# A nanobody against the cystatin domain-containing protein of Ancylostoma ceylanicum

Target sequence: MKTLVVILALCGLAYATNCPNLSEITKEDIDNVNTVALVTVSHAKGNVYKLNYAKYFDVTKTPPPTEYEHSRTLTIECGNKLEDFDYILGCKTETIDCKFARRYDKLTPEEKKLLKIEQ

Starting nanobody, numbered sequentially along the chain: QVQLVESGGGSVQAGGSLRLSCAASGKISDLVAMGWFRQAPGKEREGVAALLLELGVTYYADSVKGRFTVSLDNAKNTVYLQMNSLKPEDTALYYCAAARSFRRGRLNVEEYTYWGQGTQVTVSA

This is the structural model for those sequences.
């Protein structure tokens, strides 16, 4: 009984939650994703956001998509809130497993270097 | 502060081309975007095209996409709007605008703080 409950709980921990970190981007954050994009965010309702994609950054080991929807929907599953701003969005799987969402206007020089944004 | 001076407006027949220029001067080093807006008589001012200066990313209204091109000449601190395949519905007073920050989309009028005086574009059938 207790052993079975522990095993089920550990199996449940294997599932990803779509909860992008809103803090400063680190090198580890970039290494943990397959896409990094500039998106314009608008709130749809509740925890659902409309994303308009403007640019991919070629900063991961995965080449950027050659064809990409201009618009996608992001559902955030952890209480983090996005504002109606431009964000740098990092995802392992686009809009399903996003690891970070950083406001573009708050990027530090160090973050811009990681993103290969010339100053 | 920032001064924006438009030029290049005029009259042209439908199907023709015009190139608008917007020269920026003053405290321009921390601008993040520049864009073009237009206002036809009896209508609200609407976004036409914009450029995110740091990344060179461009944005266009659906009504002008494929016909208009926004570009930047850094040496002259000048933003251009190349307007091809002009239609009578493109007739408007065209404004250059600039912003130091954004909260919402690049074509929203309320996001822009600095404005030029406007240049008239008239397209006859």
């Amino acid at each position: 009984m207790k052993t079975l409950v522990v095993i089920l709980a550990l199996c449940g921990l294997a599932y990803a939650t779509n909860c992008p970190n809103l803090s400063e981007i680190t090198k580890e954050d970039i290494d943990n994703v397959n896409t990094v994009a500039l998106v314009t965010v608008s709130h749809a309702k509740g925890n659902v956001y409309k994303l308009n994609y403007a640019k991919y950054f070629d900063v991961t080991k995965t080449p950027p998509p050659t064809e990409y929807e201009h618009s996608r929907t992001l559902t955030i599953e952890c209480g983090n809130k996005l504002e109606d701003f431009d964000y740098i969005l990092g995802c392992k799987t686009e809009t399903i497993d996003c690891k970070f969402a950083r406001r573009y206007d708050k990027l530090t020089p160090e973050e811009k270097k990681l993103l290969k944004i010339e100053q | 502060q920032v001064q924006l001076v438009e030029s290049g407006g005029g009259s042209v027949q439908a199907g023709g081309s015009l190139r608008l220029s917007c020269a920026a001067s003053g405290k321009i080093s921390d601008l993040v975007a520049m864009g073009w807006f237009r206002q036809a008589p009896g209508k609200e001012r609407e976004g036409v095209a914009a450029l995110l200066l740091e990344l060179g990313v461009t944005y266009y209204a659906d009504s002008v996409k494929g016909r208009f091109t926004v570009s930047l000449d850094n040496a002259k601190n000048t933003v251009y709007l190349q307007m091809n395949s002009l239609k009578p519905e493109d007739t408007a007073l065209y404004y250059c605008a600039a912003a130091r920050s954004f909260r919402r989309g690049r074509l929203n009028v309320e996001e822009y703080t600095y404005w030029g005086q406007g240049t008239q574009v008239t397209v006859s059938a």

All structures and effects on binding described here come from computed models of the complex, not from measurements.

## Charged contacts in CDR3 and CDR2

Design 1. What does R104E do in the binder's CDR3?

Result: Predicted affinity falls. The arginine forms a salt bridge with target D84, whereas glutamate hardly reaches that residue, probably because the two negative charges repel. The starting nanobody remains the parent, the best design so far and the base for the next mutation.

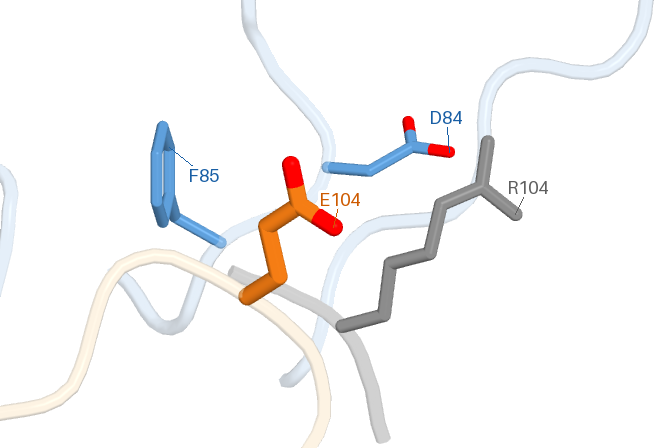
R104E beside target D84 and F85, with the old side chain in gray, the new one in orange and target residues in blue. Here and below, any dashes link polar atoms that lie close in one sampled model; the text follows the consensus of the predictions, so the two can differ.

Design 2. How does the binder respond to L31I in CDR1 together with E54D in CDR2?

Result: It ranks far lower, with no reliable model of the complex. In the parent, L31 makes no lasting contact, but E54 hydrogen-bonds to target Y104, lies against K112 and I117, and forms a salt bridge with K112. The shorter aspartate may not reach these partners, although neither mutation is tested alone.

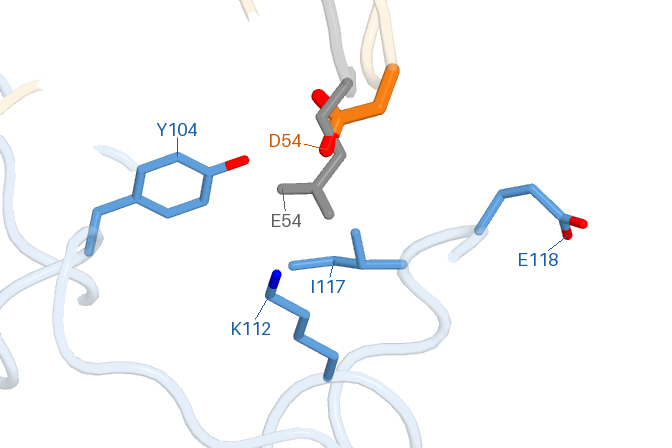
E54D with target Y104, K112, I117 and E118.

Design 3. What follows from R106H in CDR3?

Result: This mutation is expected to enhance affinity. A salt bridge to target D86 becomes a hydrogen bond, and the histidine also rests against target T40. A compact polar ring may fit here better than a long charged chain. R106H is carried forward.

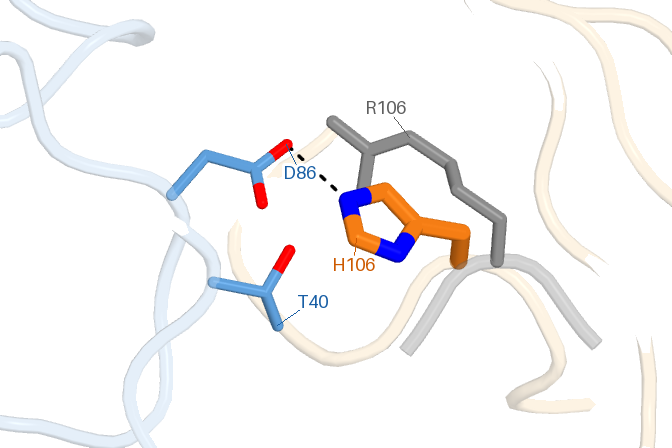
R106H with target T40 and D86.

## The CDR2 side of the interface

Design 4. What happens with Y59M in CDR2?

Result: Predicted affinity falls sharply, and the binder cannot be placed with confidence. The parent's tyrosine sits against target A54. Methionine is also hydrophobic, so the loss suggests a need for tyrosine's rigid ring or its hydroxyl.

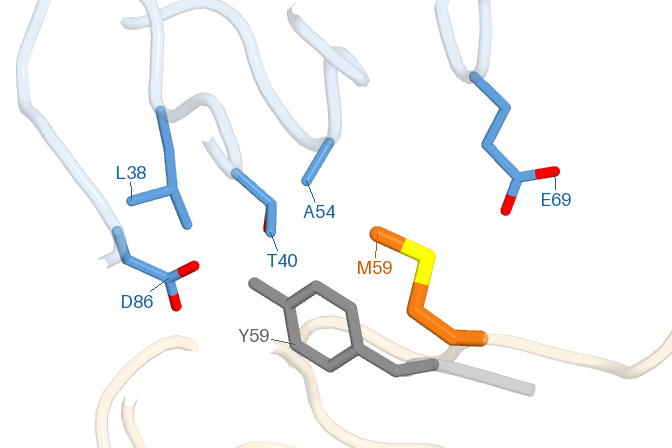
Y59M with target L38, T40, A54, E69 and D86.

Design 5. How does E54L, which removes a charge from CDR2, compare with the parent?

Result: It ranks lower. Leucine still touches target K112 and I117 and meets Y104 through packing and a backbone hydrogen bond, while binder L55 gains contact with target L38. The salt bridge to K112 is gone, however, and the added packing apparently does not make up for it.

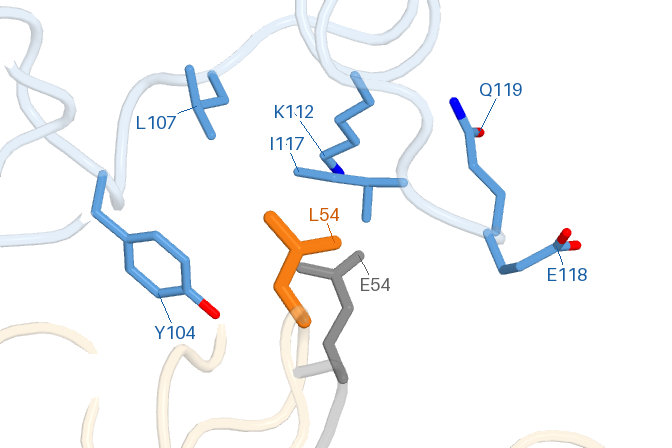
E54L with target residues including Y104, K112 and I117.

Design 6. What comes of pairing L55F with Y59N in CDR2?

Result: The pair is predicted to diminish binding greatly, and no dependable pose emerges. In the parent, L55 nestles among target F57, Y104 and I117. Phenylalanine may crowd this hydrophobic patch, while asparagine removes the ring that meets target A54. Either or both could be responsible.

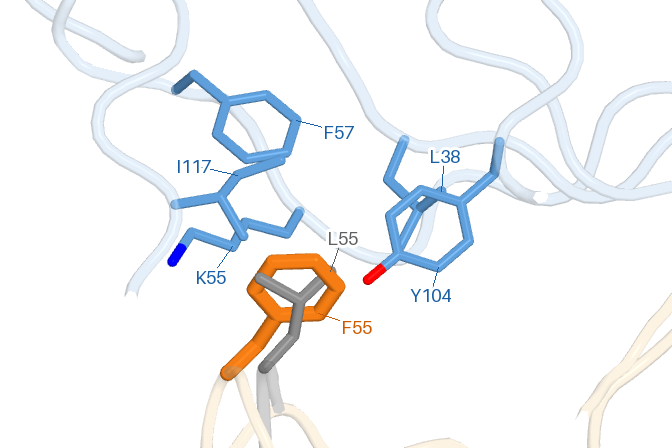
L55F with target L38, K55, F57, Y104 and I117.

Design 7. What if the same positions take L55G and Y59L?

Result: This design ranks far below the parent, and its placement is uncertain. Glycine has no side chain to offer target F57, Y104 and I117, and leucine lacks the flat ring of the tyrosine beside target A54. Lost packing is plausible at both sites, but the effects cannot be separated.

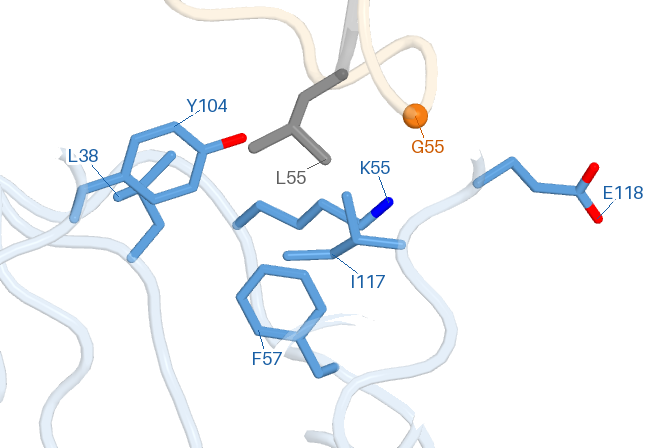
L55G with target residues including F57, Y104 and I117.

Design 8. What does Y59Q do on its own?

Result: It is expected to reduce affinity. Glutamine loses the contact with target A54 and finds no stable substitute. Binder H106 also stops packing against target T40, which suggests that Y59 helps to position more of the interface than its own small patch.

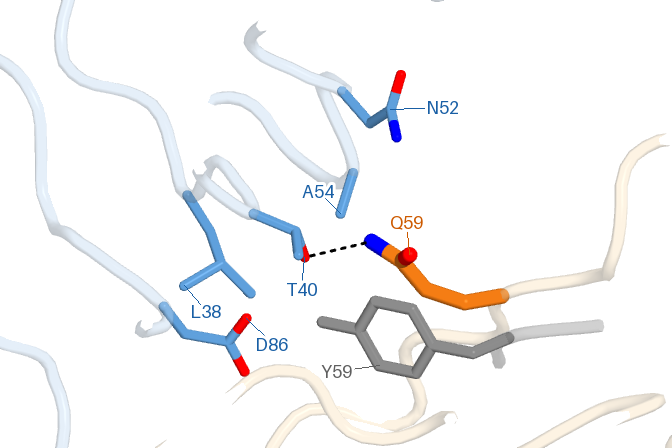
Y59Q with target L38, T40, N52, A54 and D86.

## Around target D86 and Y104

Design 9. What is the effect of F102Y, which adds a hydroxyl in CDR3?

Result: Predicted affinity rises. Phenylalanine has no persistent contact with the target, while tyrosine just grazes target D86. The hydroxyl may give that carboxylate a polar partner, though so light a contact is only a tentative explanation. F102Y joins R106H in the parent.

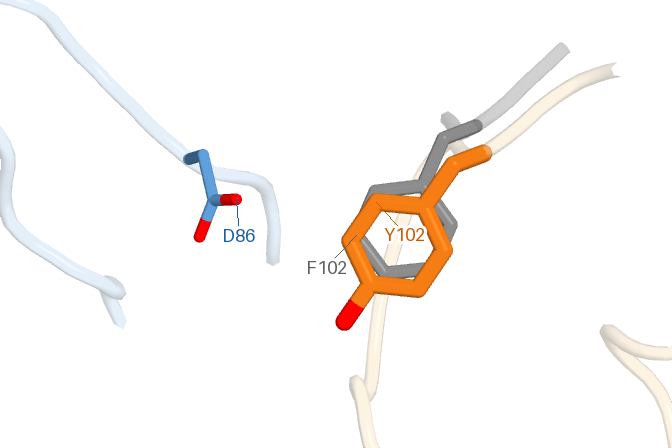
F102Y with target D86.

Design 10. How do Y59D in CDR2 and H106Y in CDR3 fare together?

Result: They are predicted to diminish binding. In the current parent, H106 packs against and hydrogen-bonds to both target T40 and D86; the larger tyrosine only brushes D86. Aspartate at binder position 59 loses target A54. New packing, of binder L55 with target K55 and binder Y102 with target D86 and Y104, seems not to compensate.

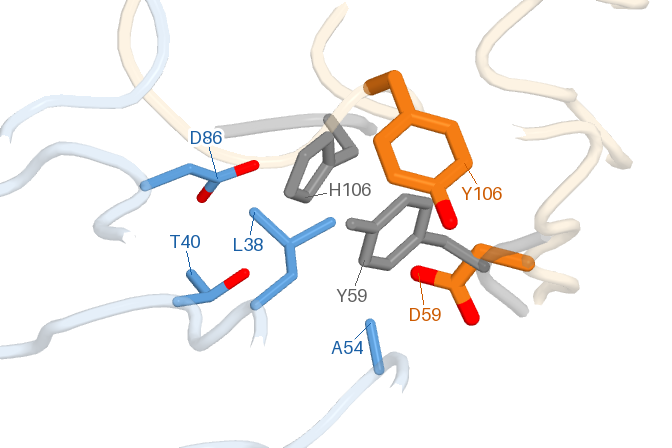
H106Y and Y59D with target L38, T40, A54 and D86.

Design 11. What happens when L55K puts a positive charge into CDR2?

Result: Predicted affinity falls steeply, leaving no trustworthy pose. The parent's leucine lies against target F57, Y104 and I117, and burying a charged amine among these largely nonpolar side chains is probably costly.

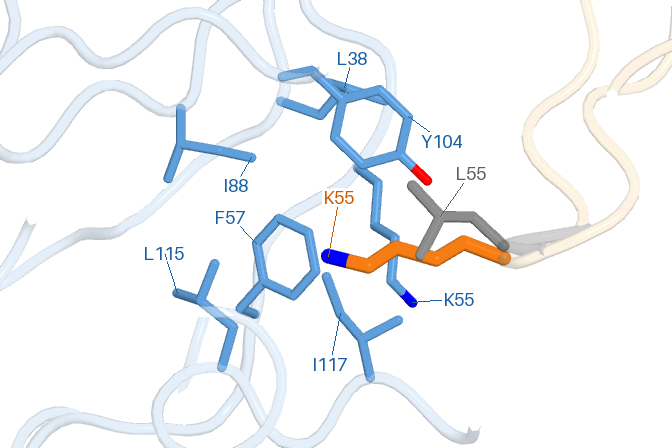
L55K laid onto the parent's pose, with target residues including K55, F57, Y104 and I117.

Design 12. How does L55F fare with binder Y59 left in place?

Result: It ranks far lower, with no convincing bound arrangement. L55F is therefore enough for a large predicted loss without Y59N. The patch formed by target F57, Y104 and I117 appears to select for leucine's size and shape as well as its hydrophobicity.

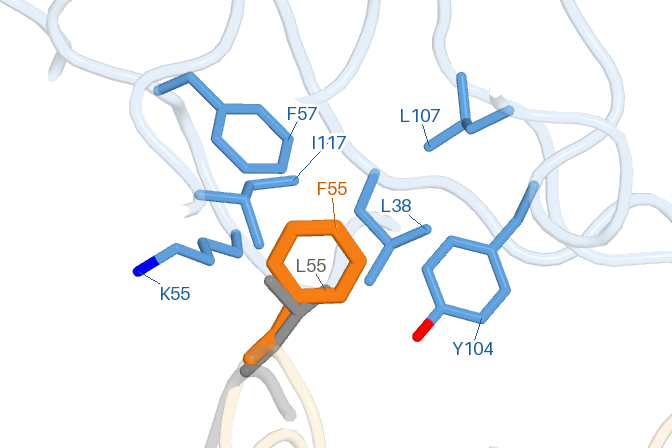
L55F with target L38, K55, F57, Y104, L107 and I117.

## The contact loops and their surroundings

Design 13. What does N108G change in CDR3?

Result: Predicted affinity stays about the same. Neither asparagine nor glycine holds a contact with the target, consistent with a side chain that contributes little to binding. The parent keeps N108.

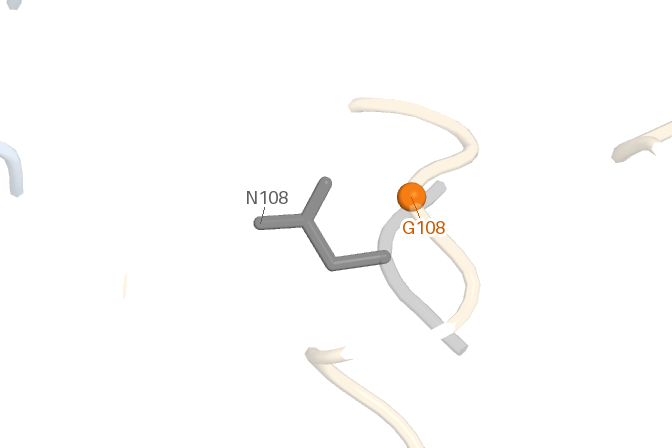
N108G, with no target residue close enough to draw.

Design 14. What about L52K in CDR2 combined with R103Y in CDR3?

Result: The combination is expected to reduce affinity. Lysine retains leucine's contact with target Y104, adds one with L38 and forms a salt bridge with D86. Tyrosine, like the arginine it replaces, lies against target F85. These contacts do not explain the loss, and neither mutation can be singled out.

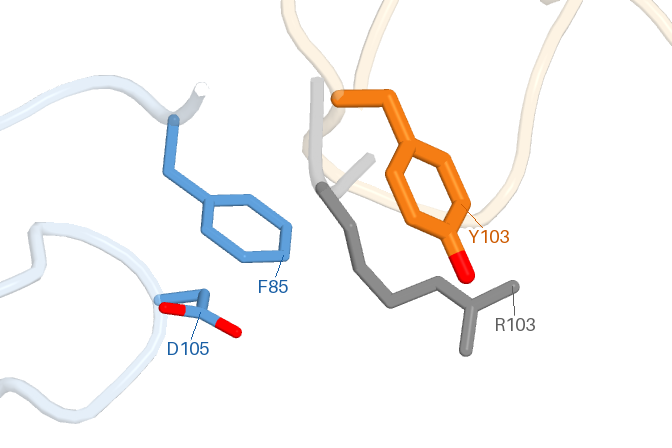
R103Y with target F85 and D105.

Design 15. How does Y112D in CDR3 affect the binder?

Result: The design ranks lower. Neither residue has a stable contact with the target, yet binder H106 loses its hydrogen bond to target D86. The effect may be indirect, with the tyrosine supporting the shape of the loop.

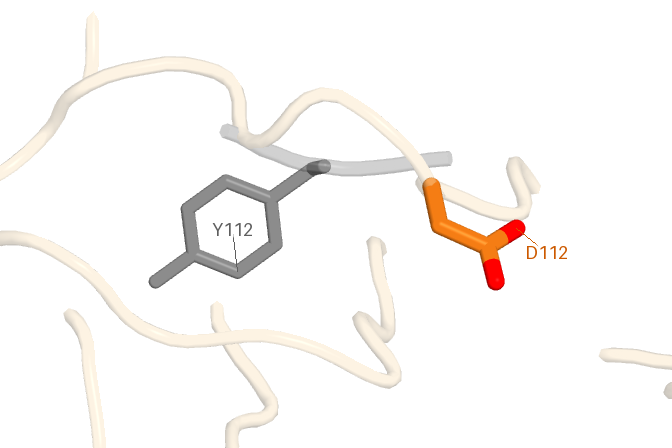
Y112D, with the parent laid onto the new pose and no target residue close enough to draw.

Design 16. What do two serines, L31S in CDR1 and A99S in CDR3, do together?

Result: They are predicted to boost binding. Neither position engages the target steadily, before or after. Elsewhere, binder L55 gains packing with target K55, and binder Y102 with target D86 and Y104, while binder H106 loses its hydrogen bond to D86. The loops may settle differently, but neither serine can take the credit alone. Both enter the parent.

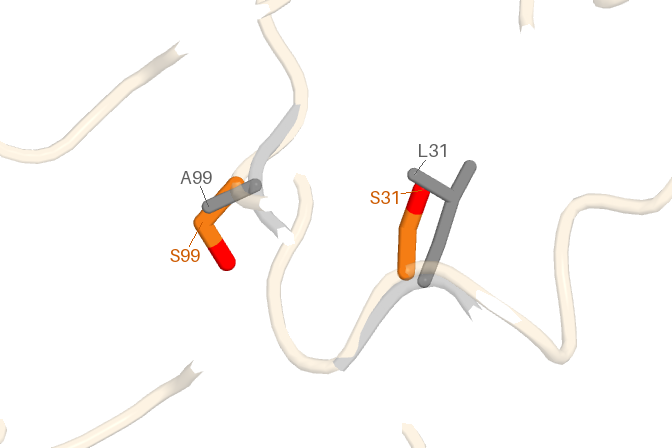
L31S and A99S, with no target residue close enough to draw.

Design 17. What is the effect of V57W in CDR2 with R103K in CDR3?

Result: Predicted affinity falls greatly, and the complex is no longer modelled with confidence. The parent's V57 rests against target K55, where tryptophan may be too bulky. Binder R103, despite lying near the target's own R103, packs against target F85 and D105, forms a salt bridge with D105 and shares a backbone hydrogen bond with D86. Lysine keeps the charge but may not preserve this geometry. Either mutation could account for the loss.

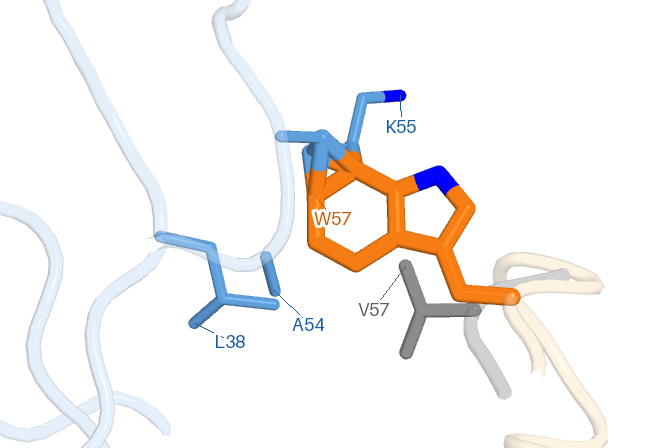
V57W with target L38, A54 and K55.

## The whole interface

The best design overall is design 16, which carries L31S, A99S, F102Y and R106H. It ranks far higher than the starting nanobody, and its interface is predicted with confidence.

Final sequence: QVQLVESGGGSVQAGGSLRLSCAASGKISDSVAMGWFRQAPGKEREGVAALLLELGVTYYADSVKGRFTVSLDNAKNTVYLQMNSLKPEDTALYYCAASRSYRRGHLNVEEYTYWGQGTQVTVSA

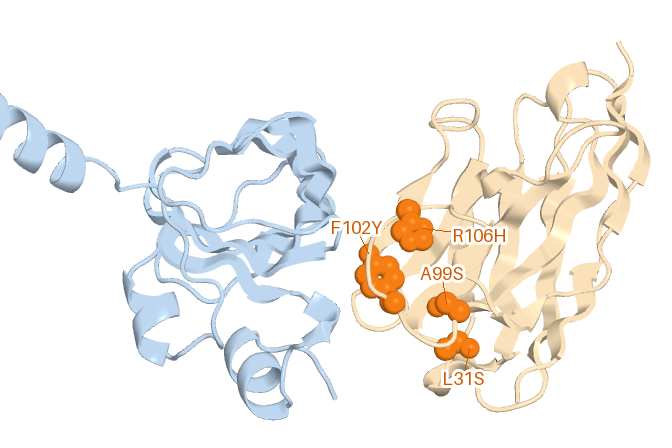
The final complex, with the target in pale blue, the binder in pale orange and side chains that differ from the start as orange spheres.

In CDR2, the predictions favor the starting residues. Binder position 55 suits leucine, set against target K55, F57, Y104 and I117. Position 54 suits glutamate, which reaches target K112 and Y104, and position 59 suits tyrosine beside target A54. Binder L52 and V57 add aliphatic packing, though neither is varied alone.

In CDR3, they favor hydrogen-bonding side chains around the target's acidic residues. Binder Y102 and the backbone of G105 hydrogen-bond to target D86, and binder R103 pairs with target D105. Binder R104 lies against target T40, D84 and F85, and hydrogen-bonds to S42 and the backbones of V41 and D84. Histidine is preferred to arginine at binder position 106, although its bond to D86 does not persist. Away from the contacts, serines at binder positions 31 and 99 are favored as a pair.

The predictions argue against an acidic residue at binder position 104, an aromatic ring or positive charge at 55, loss of the charge at 54, replacement of Y59, and aspartate in place of Y112.